# Design review: a minibinder against very short patch repair endonuclease

Target, very short patch repair endonuclease (possibly one domain of it): MADSLSPEGRSQLMSRVRGKGNQSTEMRMIAILRDAGITGWRRNQDLAGRPDFLFRPERVALFVDGCFWHGCPKCYRRPKSNQAFWDEKIRKNTARDRAVNRELKRKGWIVVRVWEHELKAPGKVAGKIRRALSRS

Starting design, a 94-residue minibinder: DPIFQFFIRALRMLVDEFEEAERRLRRRDAESEREAMREAEALLRELRYMKRLFREQYAGRMSDEDVRELEEIYDLLEELMEQFIRRERRRRAQ

This is the structural model for those sequences.
């Protein structure tokens, strides 16, 4: 069996996981950005918390959060089984989100988080992003 | 596919946490190392639980292609994490 600890094999595996985890939300956000004429973003950058999009000149870090995994107040529905496990997982994820926000802000980044469900209102999302870009 | 996305996003978060634990172990601060080792071991248990949950409760609701893709990714991550933890245990015992 191949040693998955090789630097290249490991890197390919991690990239595969991250790429597949972003496909649907990533494509929807890209459409919003393009339709609104918002440019200058880059994807898949290595920064604290691994934002989905970065605007380097404006120092804006954009996250598109899955409503379940990040505990969206409007969309999150507690699973019917294994509740202790899921409660702790959501608690840890939200705590990690807050820590990432603090670290990025300390480093001079403006952090924008958009819920996956909000992508159904592209005008509002674009407005939120434009306001952040203008504050930089 | 919502079920596929559910499990793959869980893996993304788990990978991020595992990489943080790895960074703490590489710093070799004794207090940080013990906490990071416990976290790495807990993450491996979490991965195994998620794999069991996926296979037992959700695999029948996905395409064969999506099932094969998730199984491969979970198996490879499990092997990677097991080998890392085993190697770190040997290093710390010396």

The target's site was mostly helical, with an aromatic patch (Phe68, Trp69, Phe85, Trp86), an aliphatic stretch (Leu5, Leu13, Met14, Val17) and many basic residues, including Arg10, Arg18, Arg50, Lys89 and Arg96. The binder met it with three helices. Every structure and binding effect described here was computed, not measured.

## 1. Leu11 to Tyr, Tyr49 to Gln

Binder Leu11, on helix 1, grazed target Val17, while Tyr49, on helix 2, packed against target Asn82 and Phe85 and hydrogen-bonded to Asn82. According to the structural model, the pair greatly decreased binding. No reliable pose emerged, and neither mutation could be blamed individually.

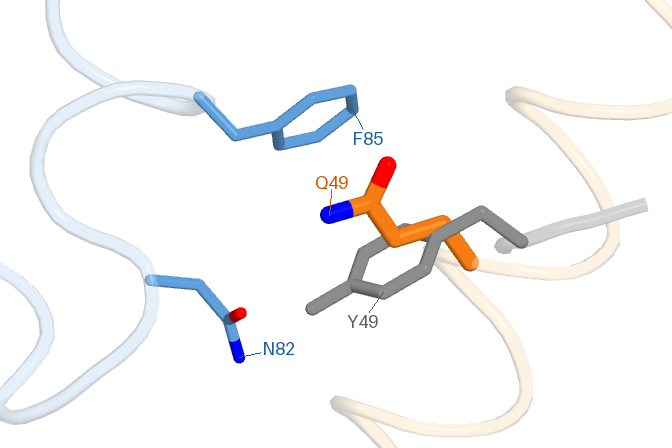
Tyr49 to Gln beside target Asn82 and Phe85, with the old side chain gray, the new one orange and target residues blue. The close-ups each come from a single predicted structure, whose polar contacts are dashed; only those that persist from model to model count as bonds in the text.

## 2. Leu11 to Met

This trial changed only binder Leu11, the marginal neighbor of target Val17. With methionine, the binder's predicted hold loosened. Met11 still only brushed Val17, while binder Gln5 and Phe6 lost hydrogen bonds, suggesting that helix 1 had been disturbed.

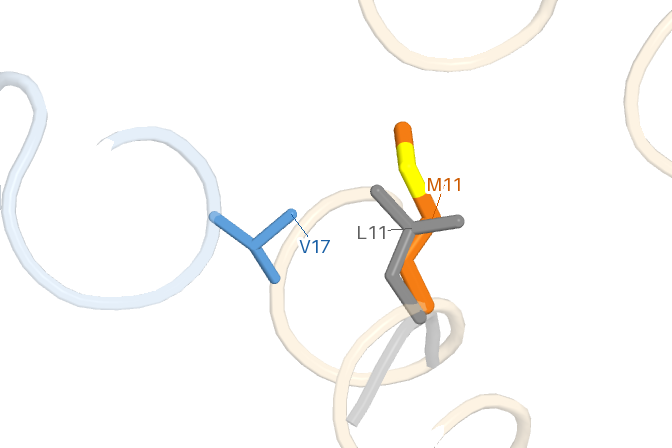
Leu11 to Met beside target Val17.

## 3. Val15 to Asn

Binder Val15, on helix 1, rested against target Met14. Predicted binding after the mutation was reduced. Asn15 kept that contact and hydrogen-bonded to target Arg10, but binder Arg9 lost its salt bridge to target Glu116. Asparagine's poor helix propensity may have outweighed the new bond.

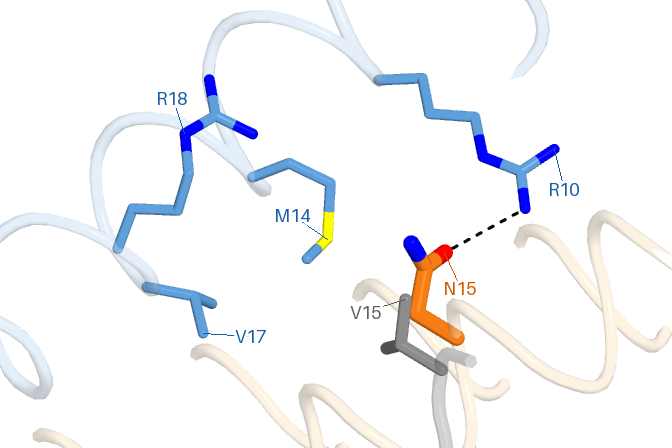
Val15 to Asn with target Arg10, Met14, Val17 and Arg18.

## 4. Ile8 to Val, Glu20 to Ala

On binder helix 1, Ile8 packed against target Lys20, and Glu20 just reached target Arg96. In the model, these mutations decreased binding. Val8 still met Lys20, Ala20 made no lasting contact, and binder Met13 left target His70. Either shortened side chain could have been responsible.

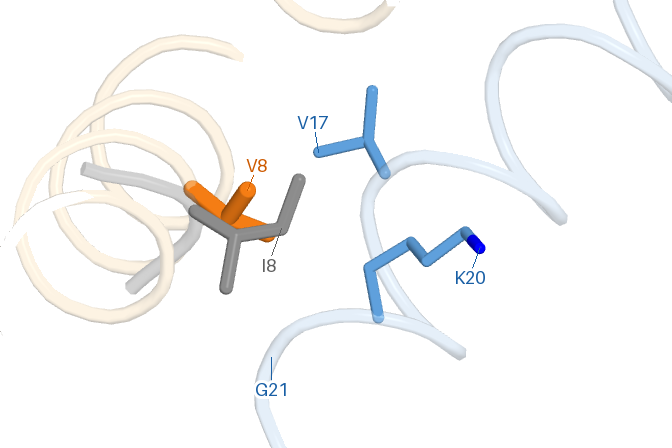
Ile8 to Val with target Val17, Lys20 and Gly21.

## 5. Phe6 to Tyr

Binder Phe6, on helix 1, sat against target Phe68, Trp69 and Trp86, with a backbone hydrogen bond to Trp69. With tyrosine, the modelled hold loosened. The pose shifted, and Tyr6 retained only Phe68. The aromatic patch probably could not accommodate the added hydroxyl.

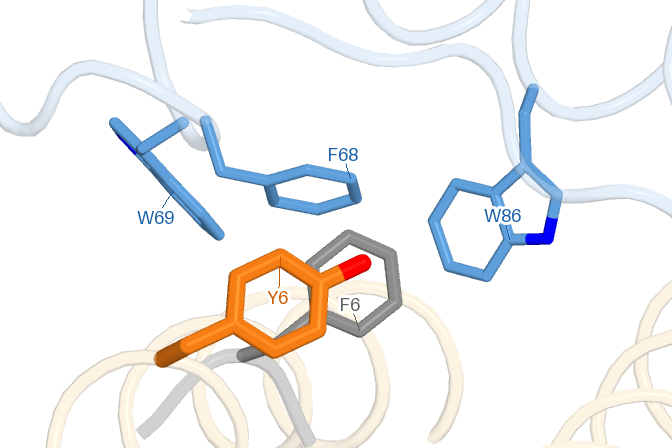
Phe6 to Tyr with target Phe68, Trp69 and Trp86.

## 6. Ile8 to Met, Glu19 to Lys

Binder Ile8 leaned on target Lys20, and Glu19, further along helix 1, formed salt bridges with target Arg10, Arg18 and Arg50. Predicted binding fell sharply, and the model could not place the binder confidently. Repulsion between lysine and the arginines was a plausible cause, though Met8 may have contributed.

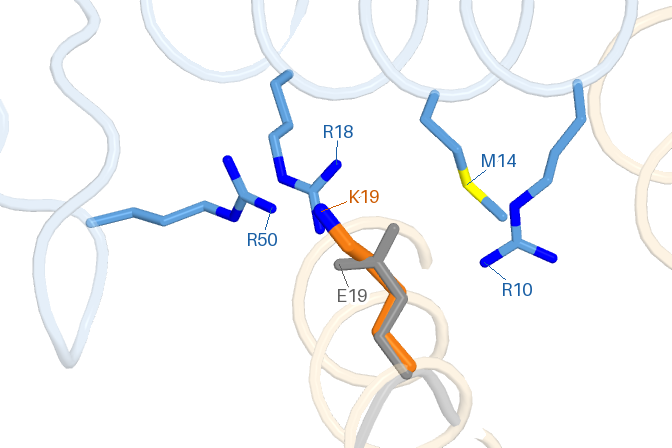
Glu19 to Lys, laid onto the earlier design's pose, with target Arg10, Met14, Arg18 and Arg50.

## 7. Met50 to Gln

Binder Met50, on helix 2, packed against target Phe85 and Trp86. According to the model, glutamine decreased binding. Gln50 had no stable partner, the pose moved, and binder Phe6 lost target Trp86. A polar amide was probably a poor substitute for methionine against these rings.

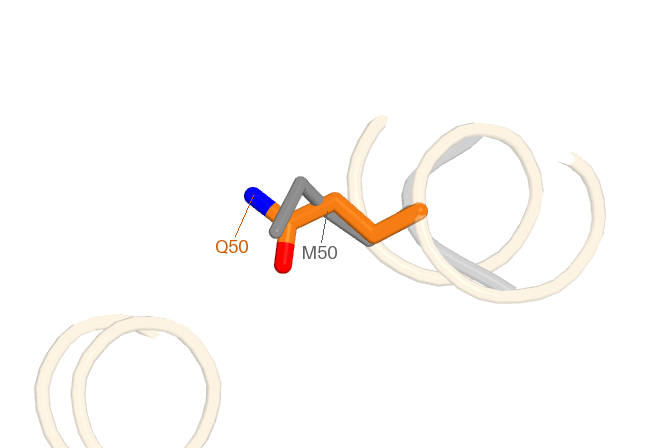
Met50 to Gln, with the old binder laid onto the new pose and no target residue close enough to draw.

## 8. Gln83 to His

Binder Gln83, on helix 3, touched target Leu5. With histidine, the predicted hold tightened, and this became the best design so far. His83 had the same partner, so the contacts did not explain the gain, though a flat ring may fit leucine better.

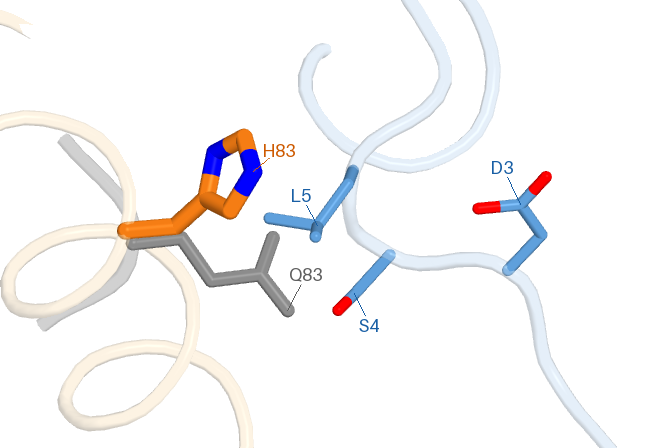
Gln83 to His with target Asp3, Ser4 and Leu5.

## 9. Gln5 to His, Glu20 to Ser

On binder helix 1, Gln5 hydrogen-bonded to the backbone of target Lys20, and Glu20 now formed a salt bridge with target Arg96. Computed binding after these mutations was greatly reduced. His5 packed against target Asn22 instead, Ser20 had no steady partner, and binder Phe4 and Ile8 left Lys20. Either lost polar interaction could have mattered.

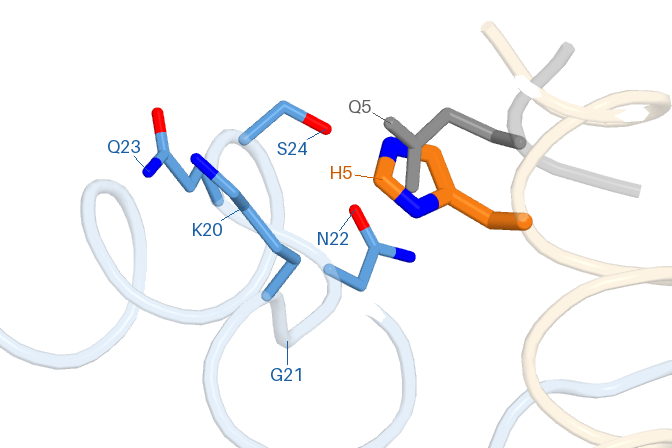
Gln5 to His with target Lys20, Gly21, Asn22, Gln23 and Ser24.

## 10. Glu46 to Ile

Binder Glu46, on helix 2, lay against target Phe85 and Lys89 and formed a salt bridge with the lysine. In the model, isoleucine greatly decreased binding, leaving no dependable pose. Losing the charge pair, or adding a branched side chain, probably unsettled this edge of the aromatic patch.

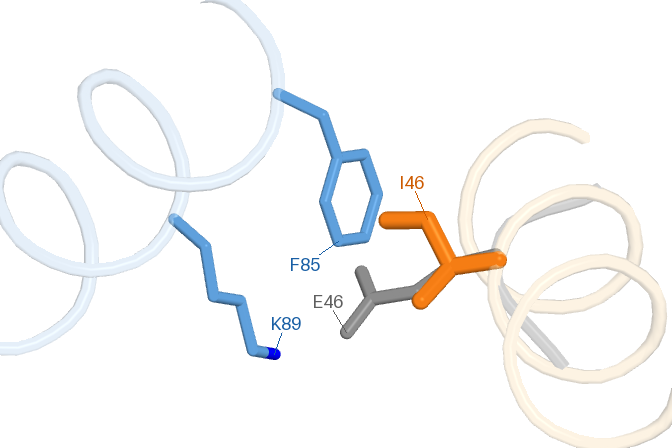
Glu46 to Ile, laid onto the earlier design's pose, with target Phe85 and Lys89.

## 11. Glu19 to Tyr

Binder Glu19 bridged target Arg10, Arg18 and Arg50. With tyrosine, the predicted hold loosened dramatically. Tyr19 packed against target Met14 but gave up the salt bridges. Hydrophobic contact apparently could not replace a negative charge among the arginines.

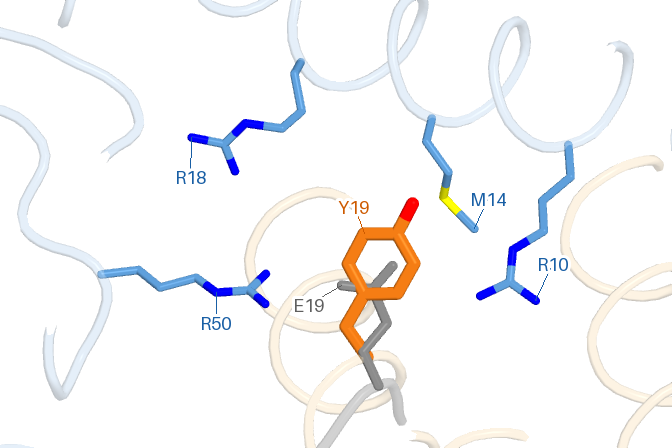
Glu19 to Tyr with target Arg10, Met14, Arg18 and Arg50.

## 12. His83 to Asp

Binder His83 lay against target Leu5. Modelled binding after the change to aspartate was reduced. Asp83 still reached Leu5, and binder Gln57 gained a hydrogen bond to target Ser81. A short, charged side chain probably covered the leucine less well than the ring had.

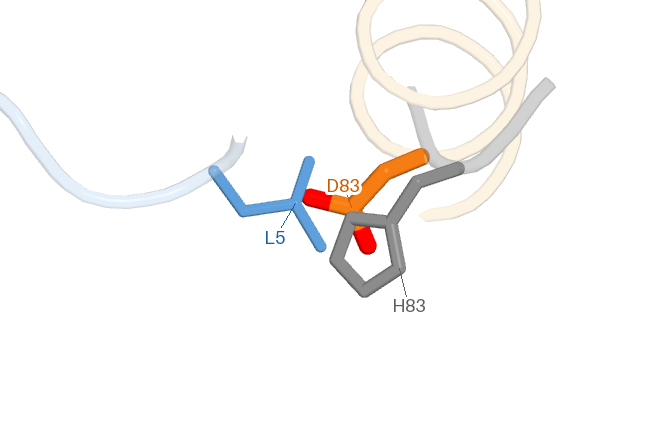
His83 to Asp beside target Leu5.

## 13. Glu19 to Gln

This mutation kept the size of binder Glu19 but removed the charge facing target Arg10, Arg18 and Arg50. According to the model, it decreased binding. Gln19 managed only a hydrogen bond to Arg18. That bond may explain why it cost less than tyrosine, but every variant here pointed to a need for the negative charge.

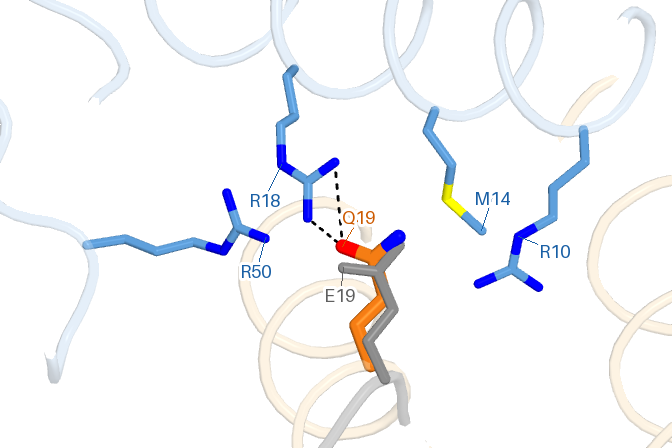
Glu19 to Gln with target Arg10, Met14, Arg18 and Arg50.

## 14. Met50 to Val

In the best design so far, binder Met50 touched target Trp69 as well as Phe85 and Trp86. With valine, the computed hold loosened. Val50 reached only Phe85. Taken with the glutamine result, this suggested that the position needed both length and nonpolar character.

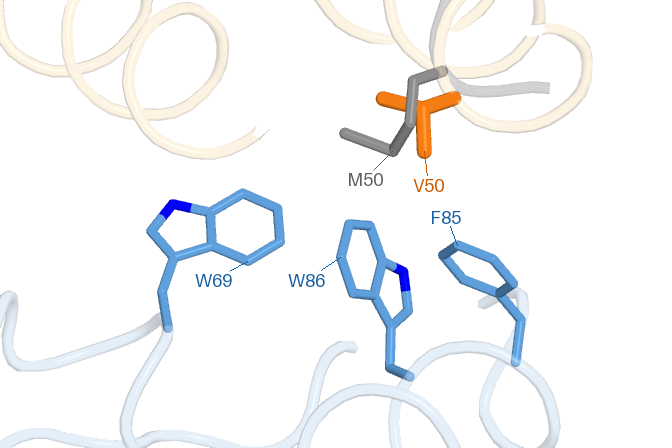
Met50 to Val with target Trp69, Phe85 and Trp86.

## 15. Tyr49 to Phe

Binder Tyr49 packed against target Asn82 and Phe85 and hydrogen-bonded to Asn82. Predicted binding after the mutation improved, and Phe49 was carried forward alongside His83. The ring kept its packing partners without the hydrogen bond, and binder Glu79 gained a bond to target Ser4. The hydroxyl may not have repaid the cost of shedding its water.

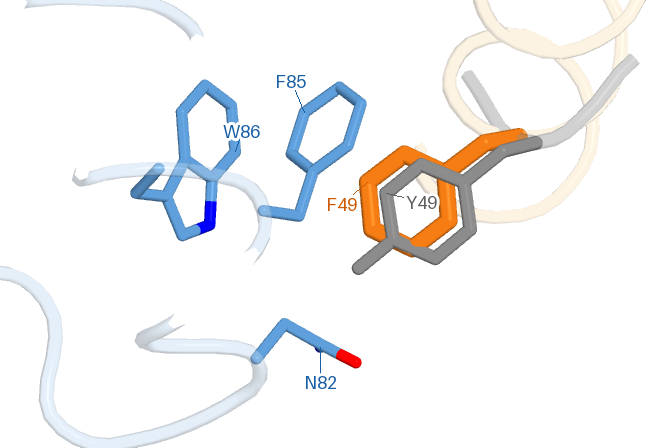
Tyr49 to Phe with target Asn82, Phe85 and Trp86.

## 16. Arg12 to Val, Glu17 to Asp

On binder helix 1, Arg12 packed against target Arg18 and formed a salt bridge with target Asp52. Binder Glu17 paired with target Lys89 and touched target Arg96. According to the model, these mutations increased binding, and both were kept.

Val12 nestled against target Val17, Arg18 and Gly21, while Asp17 formed a salt bridge with Arg96, which binder Glu20 relinquished. Removing a positive charge beside Arg18, better nonpolar packing or the rearranged bridge could each have helped; neither mutation was tested alone.

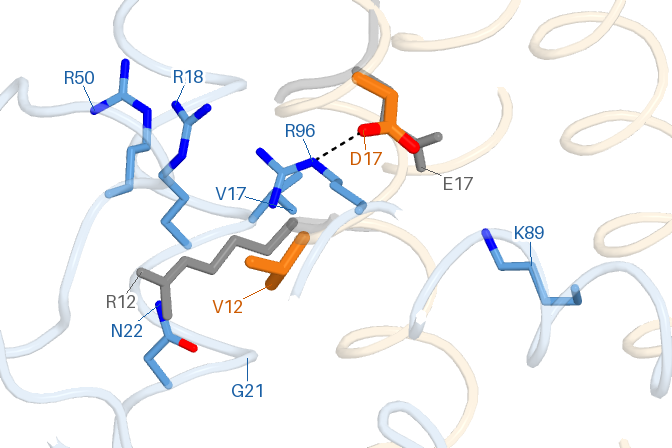
Arg12 to Val and Glu17 to Asp with target Val17, Arg18, Gly21, Asn22, Arg50, Lys89 and Arg96.

## 17. Phe49 to Ile

Binder Phe49 rested on target Asn82 and Phe85. With isoleucine, the predicted hold loosened. Ile49 kept Phe85 but no longer reached Asn82, suggesting that the ring's breadth mattered as well as its hydrophobicity.

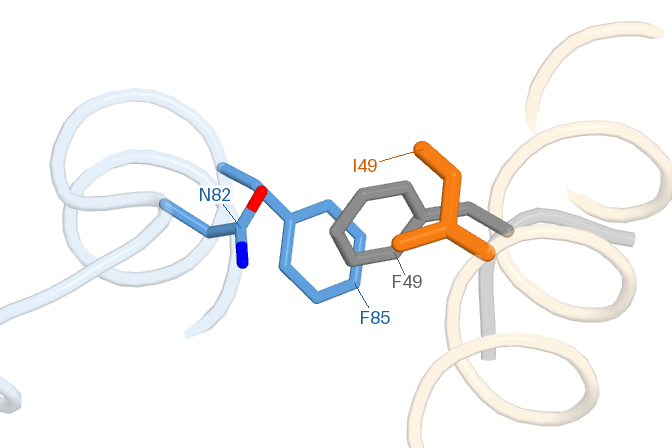
Phe49 to Ile with target Asn82 and Phe85.

## The best design and what the target wants

The best design came from trial 16 and carried Arg12 to Val, Glu17 to Asp, Tyr49 to Phe and Gln83 to His. It was predicted to bind far better than the starting design, with a confidently modelled interface.

Final sequence: DPIFQFFIRALVMLVDDFEEAERRLRRRDAESEREAMREAEALLRELRFMKRLFREQYAGRMSDEDVRELEEIYDLLEELMEHFIRRERRRRAQ

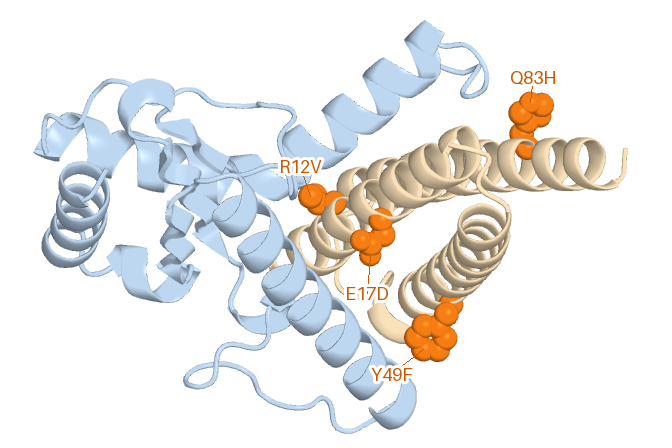
The final complex, with the target pale blue, the binder pale orange and side chains that differ from the start shown as orange spheres.

Against the target's aromatic patch, the predictions favored large nonpolar side chains: binder Phe6, Met50 and Phe49. Hydroxyls at positions 6 and 49, a polar residue at 50, and smaller branched residues at 49 or 50 were disfavored.

Against the basic residues, they favored acids, above all binder Glu19 among target Arg10, Arg18 and Arg50, and binder Glu46 beside target Lys89. Binder Val12 and Asp17 were supported only as a pair.

Beside the target's aliphatic stretch, they favored binder His83 over glutamine or aspartate, Val15 over asparagine, and Leu11 over methionine. Binder Leu76, Leu77 and Leu80 also packed there but went untested. The predictions argued against trading the aromatic packing or the acids at positions 19 and 46 for new contacts elsewhere.